Q: The target site has one tryptophan, the only one in the target, sitting on a strand among greasy neighbors. What surrounds it, and how does the starting nanobody meet it? The target is a DUF2958 domain-containing protein from Bacteroides uniformis.
Target sequence: MCRLMTTQLAEALEGYPLYSQDGKGKEAVCRAVFALGPVRWFILEGNREDDDVILFGIVVGLMEDEYGYISLNELSDVELDLSAQGIGKLQVRQQ
Starting nanobody, numbered sequentially along the chain: QVQLVESGGGLVQAGGSLRLSCAVSGRTISKYAVGWFRQAPGKEREFVATIIVSYGLTLYADSVKGRFTISRDTAKNMVFLQMNSLKIEDTALYYCAVKVNAGGFGLRIPEEYDYWGQGTQVTVSS

Predicted complex (target, then binder):
């Protein structure tokens, strides 16, 4: 499993499979938060699917707030390259 | 009307470099993801790299990581693919594409991209 699939995440998603919070709107409960710089992924639901975990949540900090399904493997692989600023490459972390 | 135009392709010897450009018109790219895909004859379209333009988040196919670099120039509404250490296996028609839902699933999946260019040919010779 990828680096973001932790016991913490597994416990947070327990009881919250995909679609389990449909229709709740603003009353949906955030189960996990991932971050990279000012970007936040607020996770509502998720299922294990073969070698991946498919999450549903809202992305904040990319100009507009957007709901969407998120591959945990993709999320773990995205980078922010700050090498020109002397910092290096940053990756998503769970908060 | 969104239009994407790729340029910078050509014939290059193995080990060489090329820089592809994707010029987008009709909409600003600042809130979208812009990706590169490639298709060799007789093969399915393959993910190469993508950038979520607003914050500069990047994702690369394993086969190109360390050799290719995707970048953006939002003032010019352009995205670039710097291709170094080119291999014969990199020969393909290269497409840029725009994904409107930048934070959504499937950054590596061609069917998730909404607008496509016509492609620019890259041919790597021995």

A: That residue is the target's Trp41. Near it lie target residues Leu36, Val39 and Leu80, with Leu62 and Met63 on a loop and the acidic Glu74 and Asp77 on a helix. In the starting design, binder Leu57 rests on Leu36, Trp41 and Leu80, binder Phe105 covers Ile54, Tyr69, Ile70 and Ser71, and binder Arg108 forms a salt bridge with Asp77. Everything here, structures and outcomes alike, is computed by a structural model rather than measured: likely, but unverified. This design is the first reference.

Q: Take S54G. Binder Ser54, in CDR2, makes only light contact with the target's Leu62 and Met63. What does removing its side chain do?

A: The candidate ranks worse, and the reference stays as it is. Gly54 has no settled position against the target in the model. Glycine has no side chain to offer the loop, so losing even that small contact may be the cost.

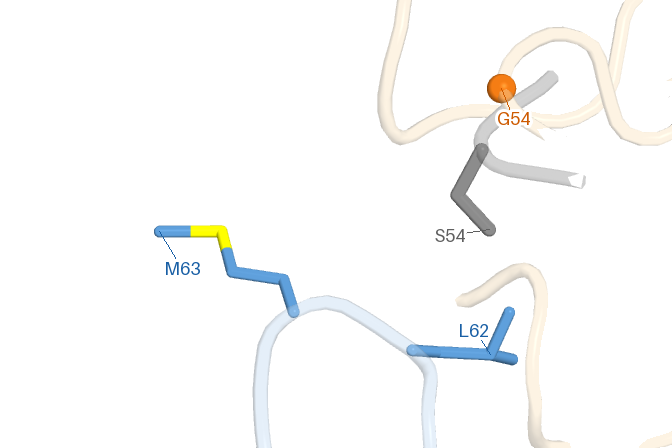
S54G, with the old side chain in gray, the new residue in orange and target residues Leu62 and Met63 in blue. The close-ups each come from a single predicted structure, whose polar contacts are dashed; the text goes by what most predictions agree on, which may be fewer bonds.

Q: Next is K31N, in CDR1. Binder Lys31 lies against the target's Met63 and Glu64 and forms a salt bridge with Glu64. How does a shorter, uncharged side chain fare?

A: It ranks better, so N31 is carried into the new reference. Asn31 gives up the salt bridge and rests on the target's Leu62 instead. Elsewhere, binder Ser54 now meets Met63 and binder Leu59 reaches Glu74. The contacts don't clearly explain the gain, though they suggest that the charge pair with Glu64 is dispensable.

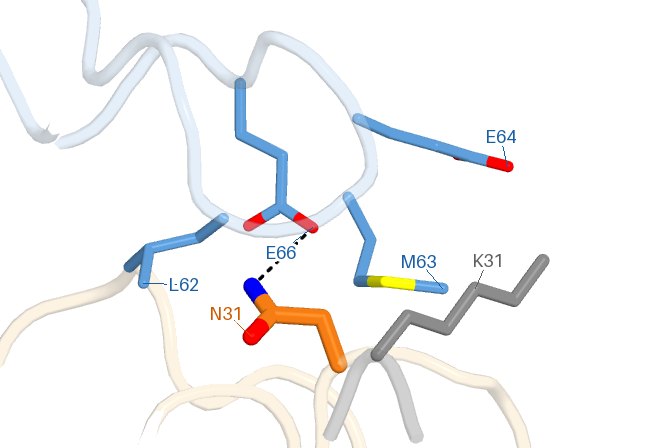
K31N beside target residues Leu62, Met63, Glu64 and Glu66.

Q: Now L107W, in CDR3. Binder Leu107 holds the target's Glu74 through a backbone hydrogen bond. What if the side chain becomes a large aromatic?

A: Predicted binding is weaker, and the reference is unchanged. Trp107 keeps the backbone bond and spreads over the target's Glu74 and Val78. Meanwhile binder Asn31 and Tyr55 lose their contact with Leu62, although binder Ile52 gains one there. The bulk of tryptophan may cost more in rearrangement than its extra contact returns.

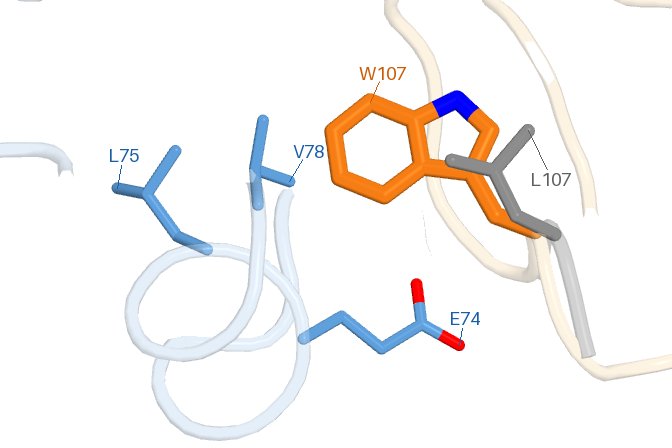
L107W beside target residues Glu74, Leu75 and Val78.

Q: Two mutations arrive together here, N31H and L59F. Binder Asn31 touches the target's Leu62, while binder Leu59, in CDR2, lies against Glu74, Asp77 and Val78. Can both sites take a ring?

A: By the score this candidate is far inferior, and the reference stands. Neither His31 nor Phe59 has a dependable placement on the target. Both new side chains are bulkier than the old ones, which may be the trouble, but the pair can't show which mutation matters more.

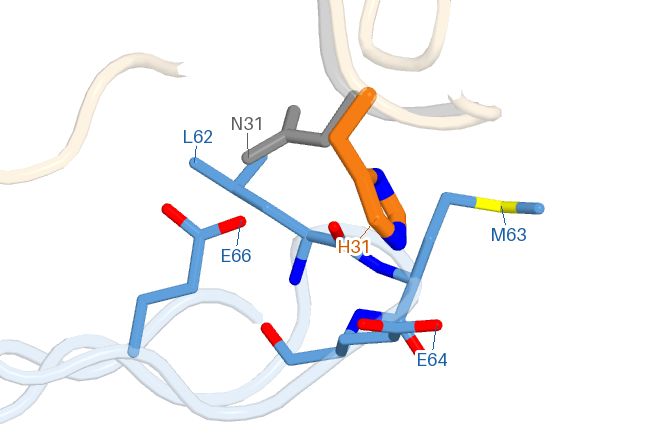
N31H, with the variant laid onto the earlier design's pose, beside target residues Leu62, Met63, Glu64 and Glu66.

Q: Consider G56N. Binder Gly56, in CDR2, only grazes the target's Glu79 and Leu80. Would a polar side chain find a partner?

A: It finds one, yet the mutation is predicted to be harmful and is not kept. The side chain of Asn56 hydrogen-bonds to the backbone of the target's Asp81, while binder Leu59 loses its contact with Glu74. One new polar bond evidently doesn't make up for whatever else changes, and the contacts don't settle what that is.

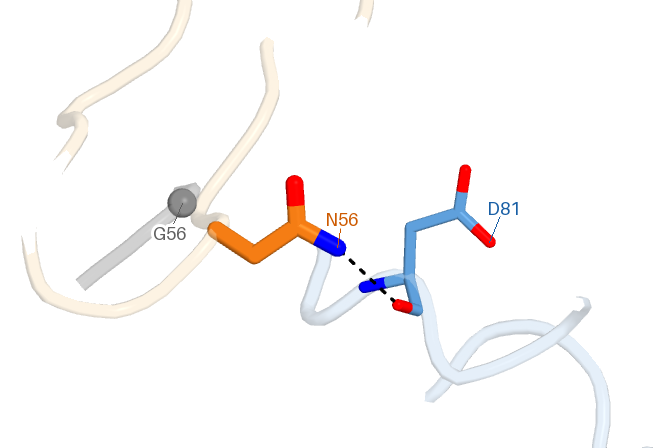
G56N beside target residue Asp81.

Q: L57W puts a tryptophan close to the target's own. Binder Leu57 rests on Leu36, Trp41 and Leu80. Does more aromatic surface help?

A: The candidate ranks worse, so Leu57 remains in the reference. Trp57 does touch more of the target: Leu36, Val39, Trp41, Leu62 and Leu80. But binder Ser54 leaves Met63, binder Tyr55 leaves Pro38, and binder Arg108 loses a backbone hydrogen bond to Glu74. A likely reading is that the larger side chain disturbs its neighbors.

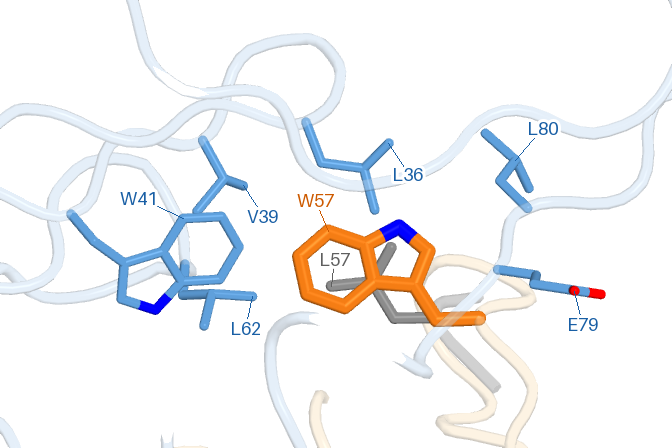
L57W beside target residues Leu36, Val39, Trp41, Leu62, Glu79 and Leu80.

Q: What about G103W, in CDR3? Binder Gly103 offers the target's Glu66 a backbone hydrogen bond and has no side chain.

A: This one looks harmless: it ranks about level with the reference, which is retained. Trp103 lies over the target's Val39, Trp41, Val59 and Glu66. In exchange, the backbone bond to Glu66 goes, as do the contacts of binder Asn31 with Leu62, Ser54 with Met63 and Leu59 with Glu74. The aromatic gains and the scattered losses may roughly cancel.

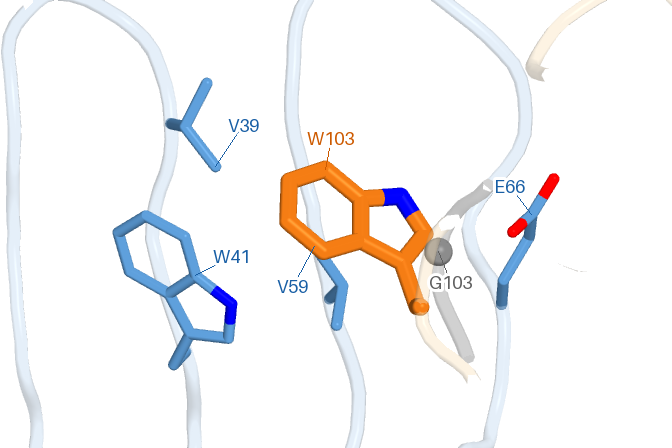
G103W beside target residues Val39, Trp41, Val59 and Glu66.

Q: One position along is G104L. Binder Gly104 has only a faint contact with the target's Tyr69. What does a medium-sized greasy side chain do there?

A: It ranks far better, and L104 joins N31 in the new reference. Leu104 settles against the target's Trp41, Leu75 and Val78, and its backbone pairs with that of Ser71. Binder Phe105 gains a backbone hydrogen bond to Glu74, and binder Leu107 now rests on Glu74. Asn31, Ser54 and Leu59 lose the same loop and helix contacts as in the previous candidate. The likely reason is simple: a greasy side chain now covers a greasy patch that glycine left bare.

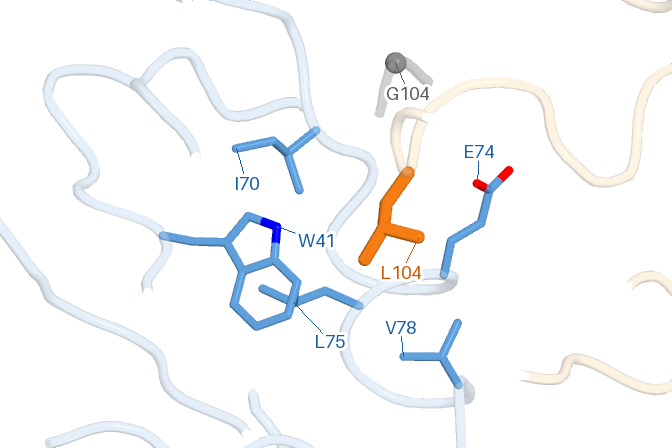
G104L, with the old binder laid onto the new pose, beside target residues Trp41, Ile70, Glu74, Leu75 and Val78.

Q: Here is another pair, T58H and L107R. Binder Thr58 bonds to the backbone of the target's Glu79 through both its own backbone and its side chain. Binder Leu107 rests on Glu74 and holds it by a backbone bond. Arginine should suit an acidic partner, shouldn't it?

A: Arg107 does form a salt bridge with Glu74 and keeps the backbone bond, yet the candidate ranks far worse and is dropped. His58 retains its backbone pairing and lies against Glu79, Leu80 and Asp81. The striking loss is at binder Leu104, which gives up Trp41, Leu75 and the backbone pairing with Ser71. That loss may explain the drop, but which mutation causes it remains open.

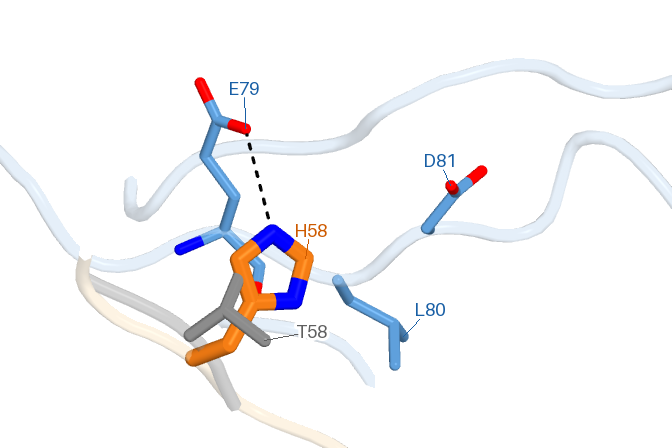
T58H beside target residues Glu79, Leu80 and Asp81.

Q: G56T comes with G106P. Binder Gly56 skims the target's Glu79 and Leu80, and binder Gly106 makes a backbone hydrogen bond to Glu74. How do the two replacements do?

A: Predicted binding is much weaker, and the reference holds. Thr56 still makes only slight contact, now with Glu79, Leu80 and Asp81. Pro106 loses the bond to Glu74 and merely brushes Ser71 and Glu74. Binder Leu104 again comes away from Trp41, Leu75 and Ser71, despite new contacts from binder Asn31 to Leu62 and Leu57 to Val78. Proline's stiff backbone, with fewer hydrogen-bonding options, may contribute, but the pair is not separated.

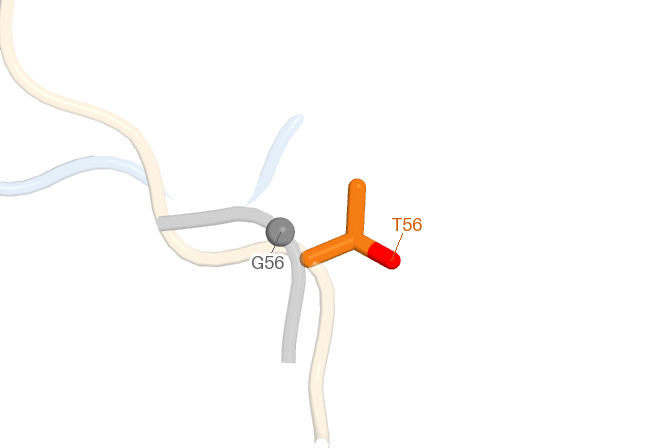
G56T, where no target residue is close enough to be drawn.

Q: S54G can be asked again, since the reference now carries N31 and L104. Binder Ser54 currently has a slight contact with the target's Leu62 alone. Does the surrounding design change the answer?

A: It does: this time the candidate ranks about the same, and Ser54 stays in the reference. Gly54 has no steady contact with the target. With less contact to lose than before, the serine side chain probably matters less here.

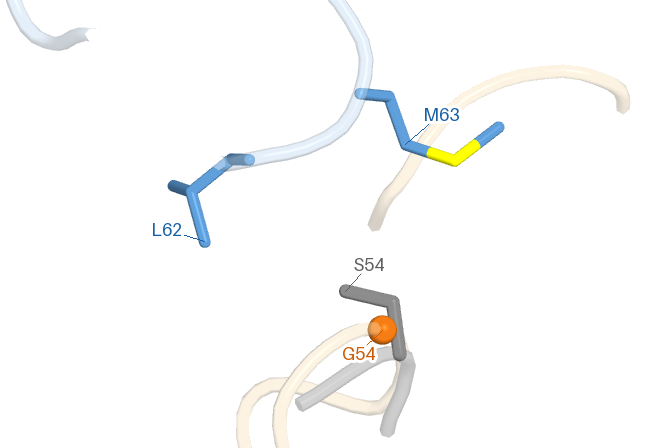
S54G in the design carrying N31 and L104, beside target residues Leu62 and Met63.

Q: R108L turns to the end of the CDR3 contact. Binder Arg108 forms a salt bridge with the target's Asp77. Could a greasy residue of moderate size replace it?

A: The mutation is predicted to be very harmful, and Arg108 is kept. The model gives Leu108 no reliable position on the target. Leucine carries no charge, so it can't answer Asp77.

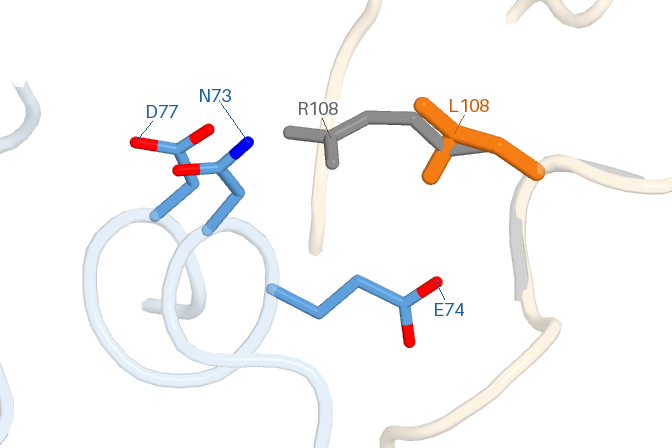
R108L, with the variant laid onto the earlier design's pose, beside target residues Asn73, Glu74 and Asp77.

Q: And R108E, which keeps a charge but flips its sign at the same salt bridge with Asp77?

A: It also ranks far worse, leaving the reference untouched. Glu108 is not placed with any certainty. A negative side chain facing the target's Asp77 and Glu74 should be repelled, which fits the result.

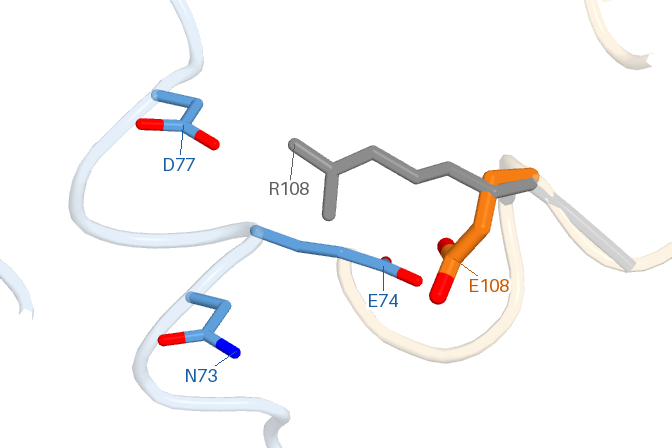
R108E, with the variant laid onto the earlier design's pose, beside target residues Asn73, Glu74 and Asp77.

Q: If acidic residues favor a positive charge, L59K is an interesting case. Binder Leu59 lies against the target's Asp77 and Val78.

A: Far from helping, lysine is much inferior by the score, and Leu59 remains. No trustworthy placement emerges for Lys59. A plausible reason is that this spot depends on a greasy side chain, and that a nearby acid doesn't compensate for losing it.

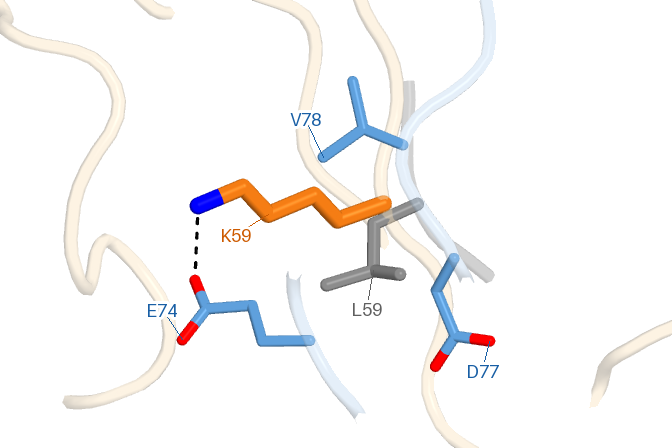
L59K beside target residues Glu74, Asp77 and Val78.

Q: Now Y55R and L107S together. Binder Tyr55, in CDR2, covers the target's Pro38, Val39, Leu62 and Leu80. Binder Leu107 touches Glu74 and bonds to it through its backbone. What happens when both become more polar?

A: The candidate ranks better, so R55 and S107 enter the new reference alongside N31 and L104. Arg55 still lies on Pro38 and Leu62, and its side chain hydrogen-bonds to the backbone of Gly61. Ser107 keeps its backbone bond to Glu74 and adds one from its side chain. Binder Leu59 also regains Glu74. The added polar bonds may account for the gain, but the credit can't be divided between the two mutations.

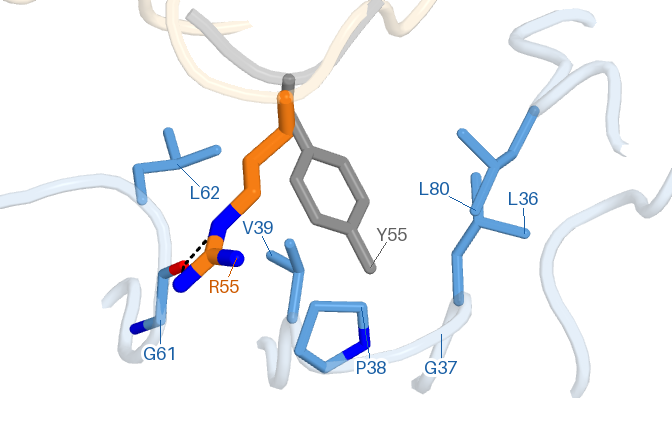
Y55R beside target residues Leu36, Gly37, Pro38, Val39, Gly61, Leu62 and Leu80.

Q: L104T returns to CDR3. Binder Leu104 covers the target's Trp41, Leu75 and Val78, with its backbone paired to Ser71. Would a smaller, partly polar side chain serve?

A: It ranks worse, and Leu104 stays. Thr104 abandons all of those contacts and sits against Gly68. Several hydrogen bonds appear, from binder Asn31 and the backbone of Ala102 to Glu66, and from the backbone of Gly103 to Trp41, while Phe105 loses its backbone bond to Glu74. Threonine is probably too small and too polar to cover the greasy patch.

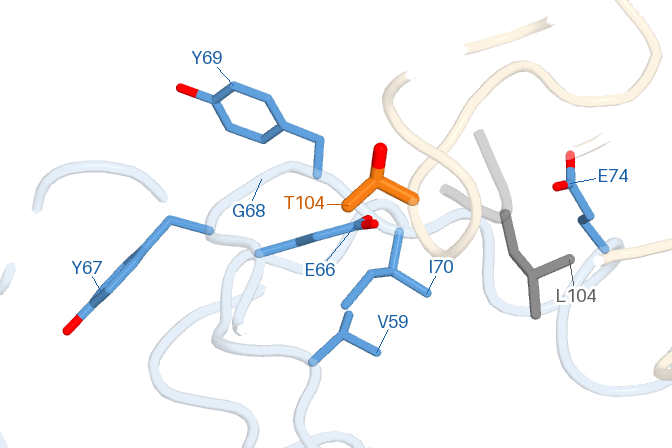
L104T beside target residues Val59, Glu66, Tyr67, Gly68, Tyr69, Ile70 and Glu74.

Q: R108D puts a short acid where binder Arg108 meets the target's Asp77. How does it compare with the reference?

A: Predicted binding is far weaker, and Arg108 is retained. Asp108 finds no stable place in the model. As with glutamate, like charges probably repel.

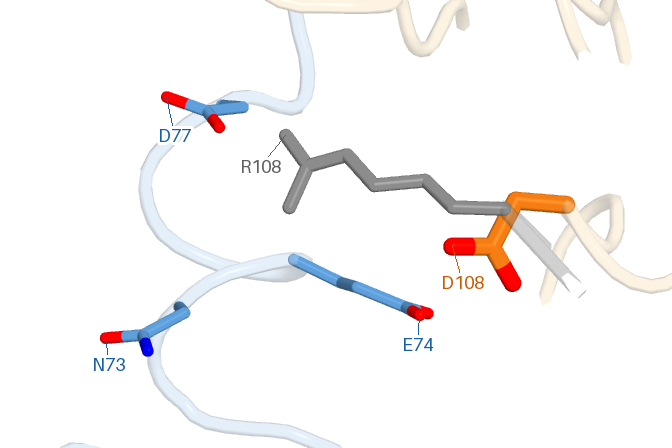
R108D beside target residues Asn73, Glu74 and Asp77.

Q: Which design stands as the overall best, and what does this target want from a binder?

A: The best is the reference carrying K31N, Y55R, G104L and L107S, which ranks far better than the starting design.
Best design: QVQLVESGGGLVQAGGSLRLSCAVSGRTISNYAVGWFRQAPGKEREFVATIIVSRGLTLYADSVKGRFTISRDTAKNMVFLQMNSLKIEDTALYYCAVKVNAGLFGSRIPEEYDYWGQGTQVTVSS

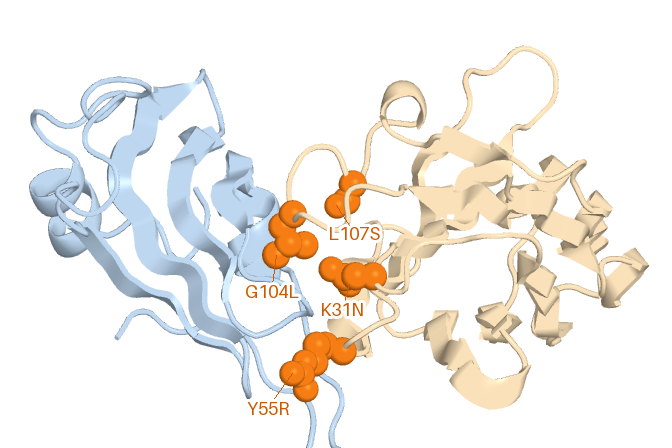
The whole final complex, with the target in pale blue, the binder in pale orange and the side chains that differ from the start as orange spheres.

The predictions favor a greasy, medium-sized side chain at binder position 104, over the target's Trp41, Leu75 and Val78; glycine and threonine both do worse there. Leucine also suits position 57, where tryptophan ranks lower, and position 59, where lysine fails badly and phenylalanine fails in a pair. Position 108 wants arginine for Asp77, since neutral and acidic replacements all rank far worse.

At position 107, a small polar serine beside Glu74 appears in a better-ranked pair, as does arginine at 55 near Gly61, so each lesson is tentative. Asparagine at 31 is favored over lysine, for reasons the contacts leave unclear. Glycine looks preferable to asparagine at 56, and perhaps to proline at 106. Position 54 is more forgiving, and 103 tolerates tryptophan without gaining from it.

What to avoid, then, is acid near Asp77, extra bulk at 57 or 107, and any change that pulls Leu104 off its greasy patch. New contacts alone are a poor guide: several lower-ranked candidates gain them while losing others.